The target is translation initiation factor 5A from Candidatus Lokiarchaeota.

Target sequence: MARKTANNLKKGNYFIFEGEPYLVSTNDHSKSGKHGHAKSRIGCQGLFTKKKKSMTFTADTSLDVPEIEKKSGQLVDIDDQGQIVHVMDLETYETMELMYPFEEDELNLKKLEELMHDHDLQGETTIEFWTVMGKSFVTRVNLPK

Starting minibinder sequence: RERFERLVEKALKEVEEGVSEEEAERKASKILDKVPEILRRHLVIVANRYKRTGKELILKMLVGILSQASENLTDEEAIIIFQAAMARVSSQ

Predicted complex (target, then binder):
């Protein structure tokens, strides 16, 4: 498993904390006085819990970086109540459950809303998704042209 | 996978030859407890797409869902569940 120091995490990177992957949104570097220890204040959001957090580490703290598997699948169904997207993996022909994107992903959320009202459009839609630590989530909705 | 492709082709032929929606649903009702509700829902959704479009990709998807739905079913039971899903599409 790869590792990065807290100082080297950038917006869009992931790290593991207490068994959950977190997406980095900000990383503010600071020192306490001229000779204090460098610190990284990391703004992030949990992929599984969707909770936003601010975590502070010394700059040289080593953090695990999760492996990301990038895949795509054919849209089968959308469960808005459960916040789940059902797709079929076109290599294995097995159905999978994907978590919705973060609420800040307004473009993809808007596309999912459009699809809920157009079942024929769903049948021509593919979904890109990432699998991280055994759970999968929508990263891009590809509407037909 | 090839096995379920042949089962789907056989089941489609039998629907064309006059298996009624009422008969298909009656037979399916006896085995519904063996098939997860979500997979039954997905089977109907994808069967409808196949009926409307005839696309080979969608047929392969249908076979994949049937394989998952019939993990604990005999070939005959798998045909019954598929035919019930197709019959609902035809009645719309």
């Amino acid at each position: 498993m790869a590792r990065k120091t807290a100082n080297n995490l950038k917006k869009g990177n992931y790290f593991i904390f207490e068994g959950e992957p977190y997406l980095v949104s900000t990383n503010d570097h600071s020192k306490s006085g001229k000779h204090g220890h460098a610190k990284s204040r990391i703004g992030c959001q949990g992929l599984f819990t969707k909770k936003k957090k601010s975590m502070t580490f010394t700059a040289d703290t080593s953090l695990d970086v999760p492996e990301i598997e990038k895949k795509s699948g054919q849209l089968v169904d959308i469960d808005d109540q459960g916040q789940i997207v059902h797709v079929m993996d076109l290599e294995t022909y097995e159905t999978m459950e994907l978590m919705y994107p973060f609420e800040e992903d307004e473009l993809n959320l808007k596309k999912l809303e459009e699809l809920m009202h157009d079942h024929d459009l769903q049948g021509e839609t593919t979904i890109e998704f990432w699998t991280v630590m055994g759970k999968s989530f929508v990263t891009r909705v590809n509407l037909p042209k | 996978r090839e096995r379920f492709e042949r089962l789907v082709e056989k089941a489609l032929k039998e629907v064309e030859e006059g298996v009624s929606e009422e008969e298909a649903e009656r037979k399916a009702s006896k085995i519904l407890d063996k098939v997860p509700e979500i997979l039954r829902r997905h089977l109907v959704i994808v069967a409808n797409r196949y009926k409307r479009t005839g696309k080979e990709l969608i047929l392969k998807m249908l076979v994949g869902i049937l394989s998952q739905a019939s993990e604990n079913l005999t070939d005959e039971e798998a045909i019954i569940i598929f035919q019930a899903a197709m019959a609902r599409v035809s009645s719309q």

All structures and binding outcomes here are computed predictions, not measurements.

Does V35I/H42Y/V89T compromise binding? The binder's His42 lies against the target's Val76 and His86, while its loop residues Val35 and Val89 make no lasting contact. No, predicted binding is about the same, and the starting design stays. Tyr42 keeps both neighbors, reaches the target's Thr95 and hydrogen-bonds to His86. Other contacts come and go, so gains and losses may cancel.

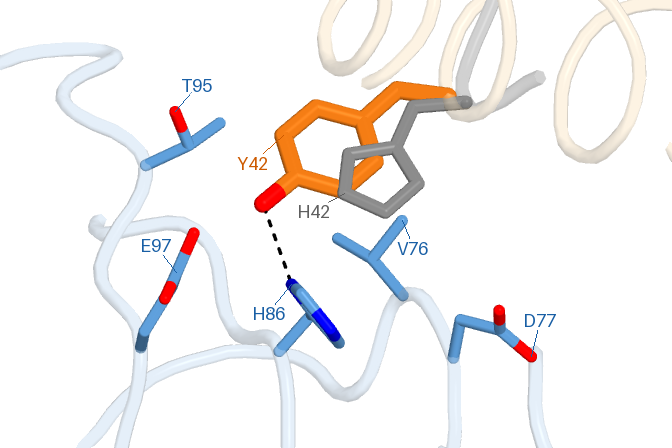
H42Y, with the old side chain in gray, the new one in orange, and target residues including Val76, His86 and Thr95 in blue. These views use one predicted model apiece and draw its polar contacts as dashes; the text follows the consensus of the predictions, so the two can differ.

Should we prioritize K60V/M61L/I65V? On binder helix 4, Lys60 touches the target's Tyr93, Met61 its Gln74 and Met88, and Ile65 its Met88. No, predicted binding falls sharply, and no reliable complex emerges. All three replacements are hydrophobic but have less reach, so this patch may need more than greasiness.

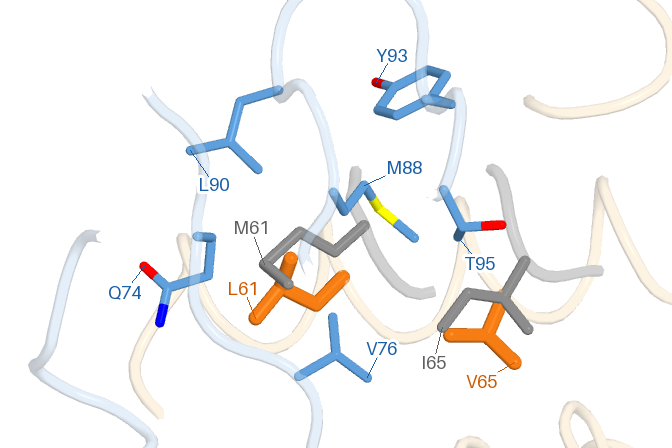
M61L and I65V near target Gln74, Met88 and Tyr93.

With R1K/I45N, would the binder hold on more firmly? Its Arg1 hydrogen-bonds to the backbone of the target's Thr92 and touches Tyr93, while Ile45, on binder helix 3, rests against the target's Asp77. No, the modelled hold is far weaker, with no dependable placement. Lysine offers fewer hydrogen-bonding options and asparagine less nonpolar surface, and either could matter.

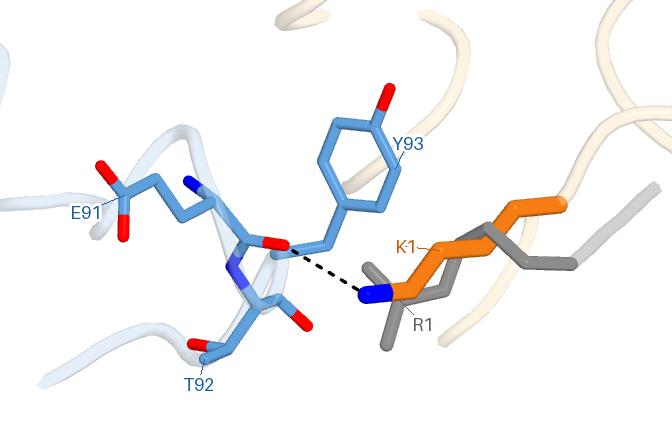
R1K beside target Glu91, Thr92 and Tyr93.

Is binding enhanced by I45E/K60R, which replaces the binder residues touching the target's Asp77 and Tyr93? No, it is predicted to be greatly diminished, and the binder's position becomes uncertain. Glutamate would put a negative charge beside Asp77, making repulsion plausible, though the lysine swap may contribute.

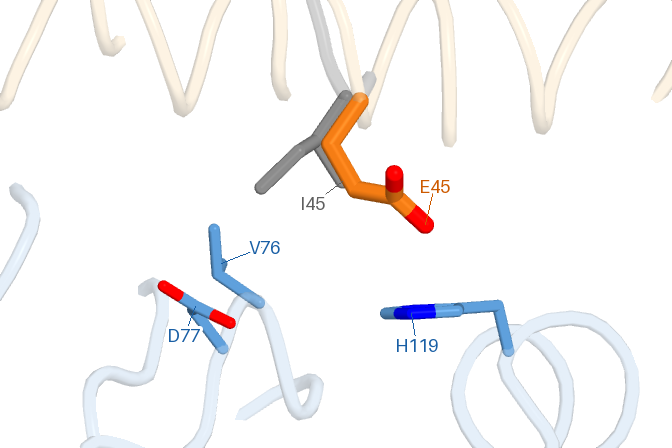
I45E near target Val76, Asp77 and His119.

Would we regret ordering R52T/K60V? Arg52, on binder helix 3, forms a salt bridge with the target's Asp120, and the binder's Lys60 leans on the target's Tyr93. Probably: computed binding is much worse, without a convincing bound arrangement. Threonine cannot supply the positive charge, and valine may be too short to lie along the tyrosine ring.

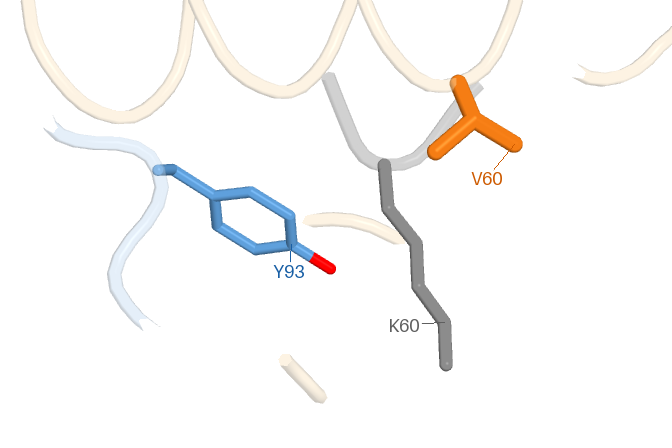
K60V beside target Tyr93.

If we introduce L32A/I38T/R49N, should we expect improvement? The binder's Leu32 has no regular target partner, and its Ile38 touches the target's His86. Its Arg49, on helix 3, hydrogen-bonds to the target backbone at Leu75 and Val76 and rests against Val76 and Gly123. No, expect a steep decline, with no trustworthy complex to inspect. Asparagine may be too short to reach that backbone, but the changes are not separated here.

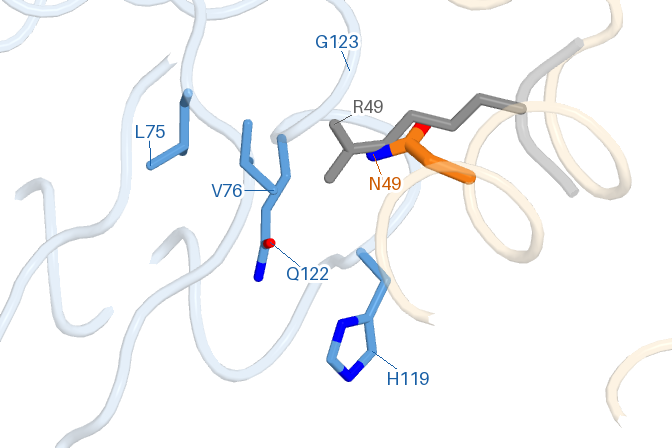
R49N among target Leu75, Val76 and Gly123.

Does I45A/R49H compromise binding? These binder positions cover the target's Asp77 and bond to its backbone at Leu75 and Val76. Yes, predicted binding is badly compromised, and the binder finds no clear seat. Shortening two side chains a helical turn apart could leave that face of helix 3 poorly supported.

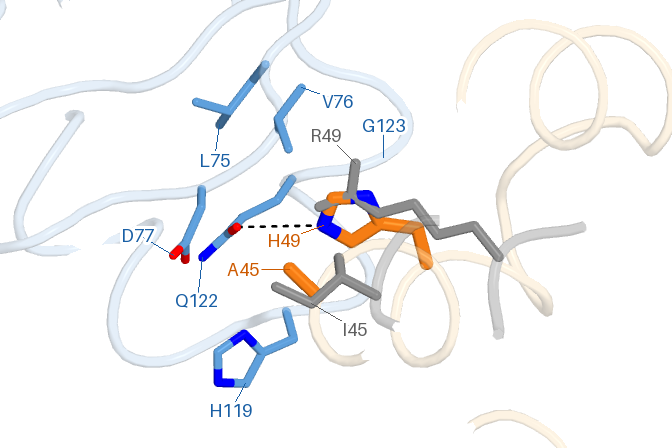
R49H and I45A near target Leu75, Val76 and Asp77.

Does I38T/R49W/R88S deserve priority? The binder's Ile38 meets the target's His86, its Arg49 bonds to the target's strand backbone, and its Arg88 sits in a loop without a stable contact. Yes, predicted binding rises, and all three changes carry forward into the best design so far.

Trp49 lies against the target's Val76, His119, Gln122 and Gly123 and hydrogen-bonds to the His119 backbone. The binder's Arg52 adds packing against target Asp120, while Thr38 only grazes target His86. Tryptophan is the likeliest contributor, though it is not tested alone: its broad ring can span the target's strand and helix while its NH donates a hydrogen bond.

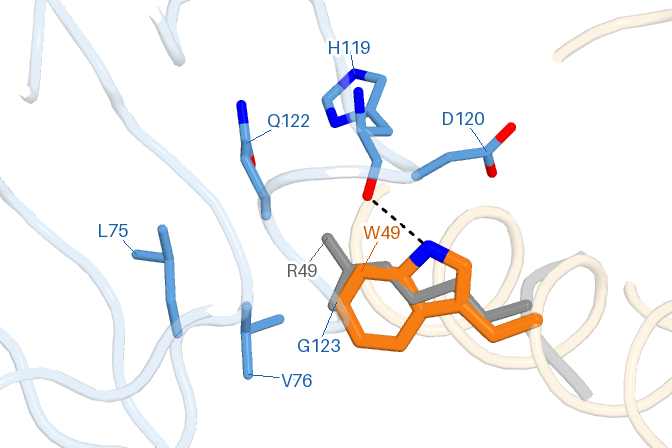
R49W among target Val76, His119, Gln122 and Gly123.

Would adding L32A/A87L give a firmer hold? Neither Leu32, on binder helix 2, nor Ala87, on helix 5, touches the target consistently. Yes, the predicted hold is firmer, and this becomes the best design so far. The new residues make no lasting target contact either, so contacts don't explain the gain. With L32A and I38T both now in improved designs, R49N looks the likelier cause of round six's decline.

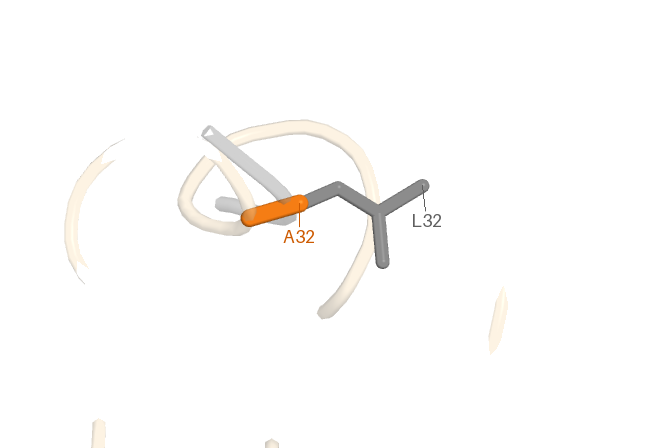
L32A in the binder, with no target residue close enough to draw.

Does T38F/R52Q enhance binding? The binder's Thr38 just brushes the target's His86, while its Arg52 both nestles against and forms a salt bridge with target Asp120. No, modelled binding is greatly diminished. Phe38 still hardly meets His86, and Gln52 only skims Asp120. Elsewhere, the binder's His42 gains a contact while its Ile45 and Gln68 lose some. Losing the charge pair is the simplest explanation, since glutamine is polar but neutral.

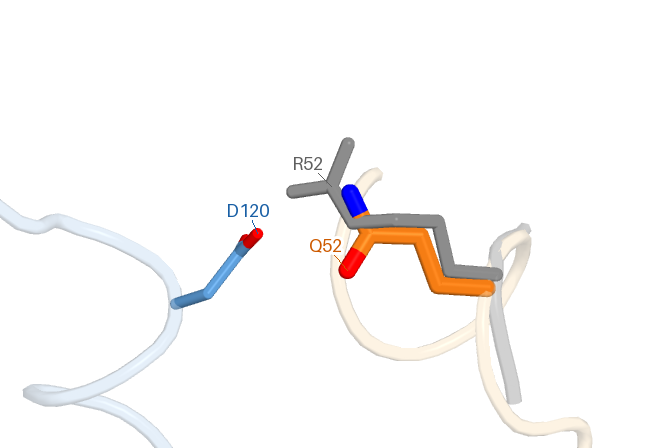
R52Q beside target Asp120.

Is I45Y/I65V an order we would regret? In the best design so far, Ile45 touches the target's Asp77 and His119, and Ile65 its Met88. Probably, as predicted binding is far worse and the docking is unresolved. Tyrosine might crowd the first site, while valine, one carbon smaller than isoleucine, might leave a gap at the second.

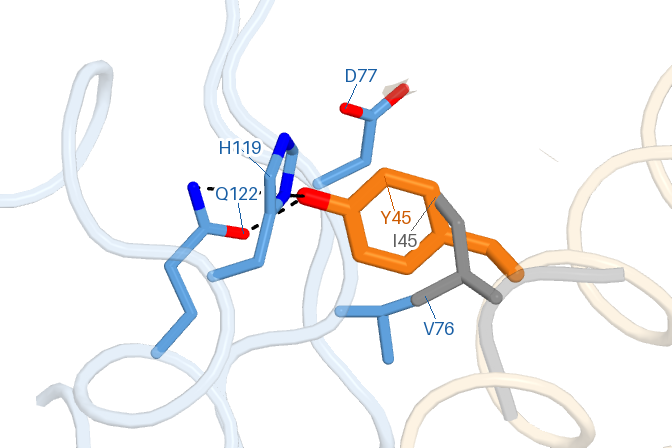
I45Y near target Val76, Asp77 and His119.

Should we expect T38I/W49F to improve the binder? Its Thr38 makes glancing contact with target His86, and its Trp49 covers the target's Val76, Gln122 and Gly123 while bonding to the His119 backbone. No, expect a large decline, with no well-defined complex. Isoleucine merely restores the starting residue, so suspicion falls on phenylalanine, which is aromatic but smaller than tryptophan and has no side-chain hydrogen-bond donor.

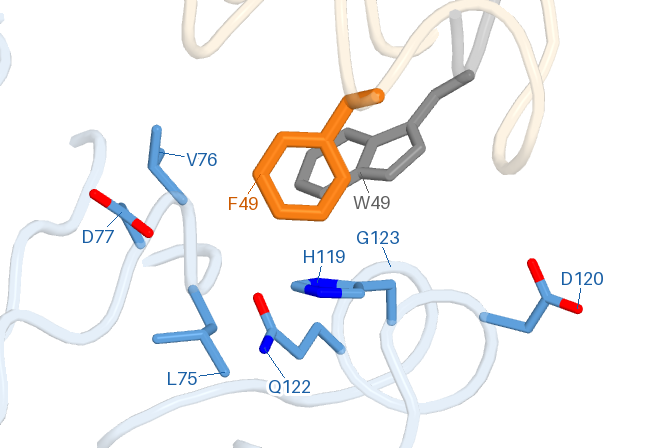
W49F among target Val76, His119, Gln122 and Gly123.

Is binding compromised by I45A/G64K? The binder's Ile45 sits against target Asp77 and His119, and its Gly64, on helix 4, scarcely reaches target Tyr93. Yes, severely in the prediction, which cannot place the binder reliably. Alanine may give up useful packing, and lysine may not fit where glycine has no side chain at all.

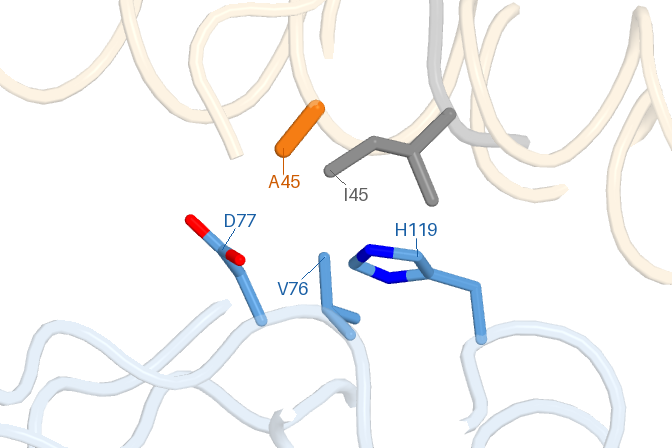
I45A near target Val76, Asp77 and His119.

Should A47G/W49Q/S70A move up our list? Of these binder residues, only Trp49 steadily engages the target, around Val76, His119, Gln122 and Gly123. No, move it down, because predicted binding falls. Gln49 keeps the hydrogen bond to the His119 backbone but loses the ring's packing, suggesting that the bond alone cannot replace tryptophan. The binder's Gly47 and Ala70 find no target partners, though glycine could also loosen helix 3.

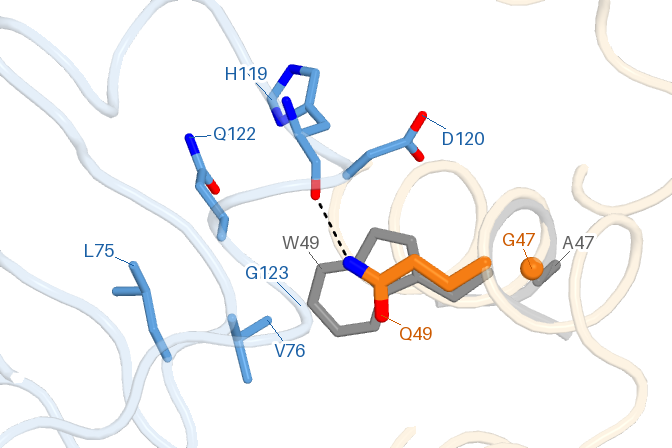
W49Q and A47G, with target residues including Val76, His119 and Gln122.

Would the binder grip more firmly with A11G/T74S? Its Ala11, on helix 1, and Thr74, in a loop, have no persistent target contacts. No, the computed grip is about the same, and the changes are not kept. Neither replacement engages the target, which fits the neutral result.

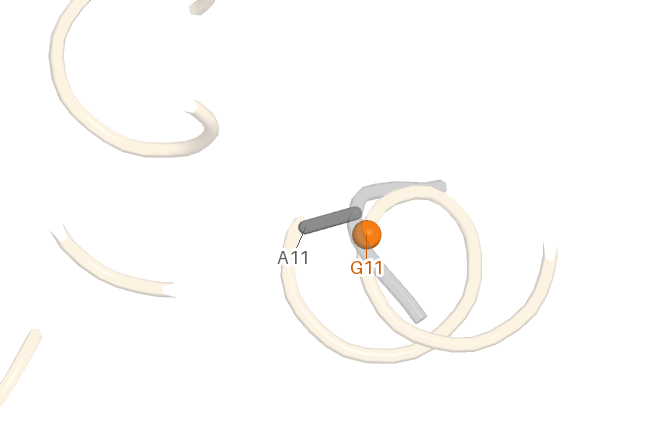
A11G in the binder, with no target residue near enough to show.

Is binding enhanced by I45E/R52L? The binder's Ile45 meets target Asp77 and His119, and its Arg52 pairs with target Asp120. No, predicted binding drops steeply, leaving no credible bound structure. Adding a negative charge near one aspartate and removing a positive charge from beside another probably suits this acidic surface poorly.

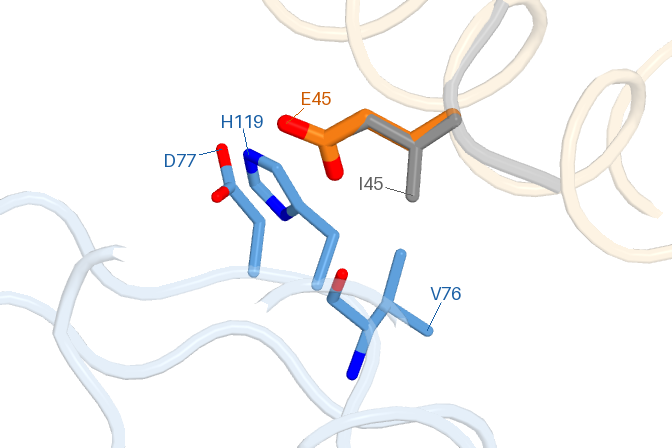
I45E, laid onto the earlier design's pose, near target Val76, Asp77 and His119.

Would we be sorry to order W49F/R52N/I65F? It replaces the binder's tryptophan beside target Val76 and His119, its arginine paired with Asp120, and its isoleucine against Met88. Probably: binding is predicted to be far worse, and the arrangement is uncertain. The replacements can make neither the tryptophan's hydrogen bond nor the salt bridge, and Phe65 may be too bulky, so several causes are possible.

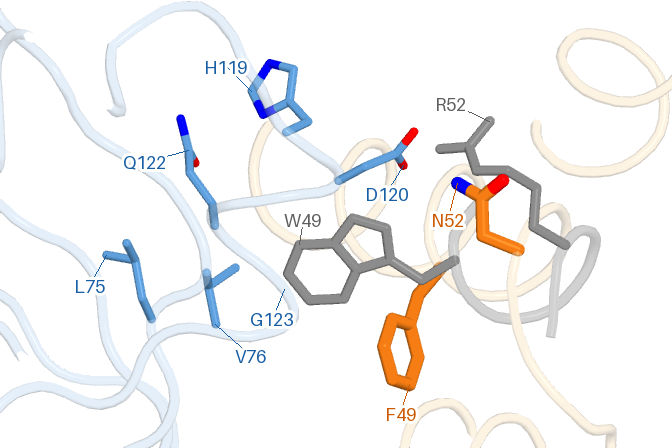
W49F and R52N, laid onto the earlier design's pose, near target Val76, His119 and Asp120.

If we introduce K60N/I65M, should the binder improve? Its Lys60 lies against target Tyr93 and its Ile65 against target Met88. No, expect a large decline. Met65 still meets Met88, but Asn60 hardly reaches Tyr93. The binder's Leu57 also loses target Leu90 and Tyr93, and its Ile45 loses His119, although its His42 gains Asp77. Weaker packing around Tyr93 may be responsible, and either change could contribute.

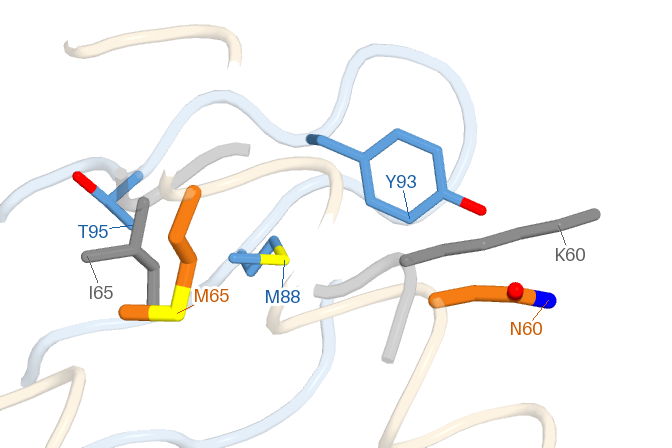
I65M and K60N near target Met88, Tyr93 and Thr95.

The best design overall comes from round nine and carries L32A/I38T/R49W/A87L/R88S. It is predicted to bind far better than the start, with a confidently modelled interface.

Final sequence: RERFERLVEKALKEVEEGVSEEEAERKASKIADKVPETLRRHLVIVANWYKRTGKELILKMLVGILSQASENLTDEEAIIIFQAAMLSVSSQ

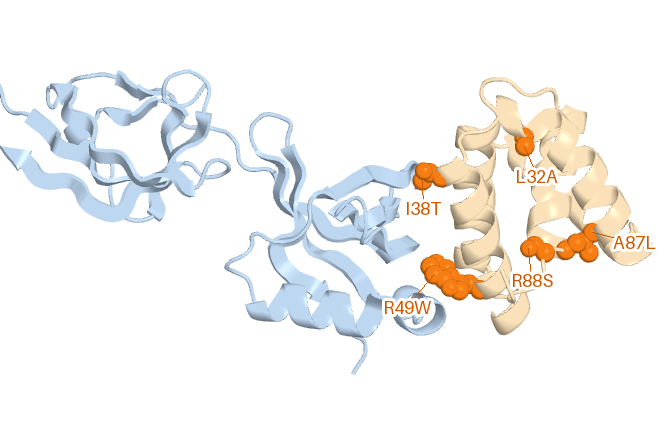
The final complex, with the target in pale blue, the binder in pale orange, and side chains that differ from the start as orange spheres.

The predictions favor a binder that meets this target with two helices. On helix 3, they favor Trp49, which combines broad packing on the target's Val76, Gln122 and Gly123 with a hydrogen bond to its His119 backbone. The binder's positively charged Arg41 and Arg52 pair with target Asp77 and Asp120. Between them, its nonpolar Ile45 fits against target Asp77 and His119, and a ring at position 42 covers target Val76 and His86.

On helix 4, they favor hydrophobic Leu57, Met61 and Ile65 over the target's Met88, Leu90 and Tyr93 patch. The binder's long Lys60 also rests on that tyrosine, and its Gln68 hydrogen-bonds to target Thr95 and the Tyr93 backbone.

Every round combines changes, so lessons about single positions remain inferences. With that caution, the predictions favor keeping the charge at binder position 52, avoiding acidic, polar, tiny or bulky replacements at 45, and leaving Lys60 and Ile65 alone. At position 49, they argue against giving up either the reach of a large side chain or its hydrogen-bond donor.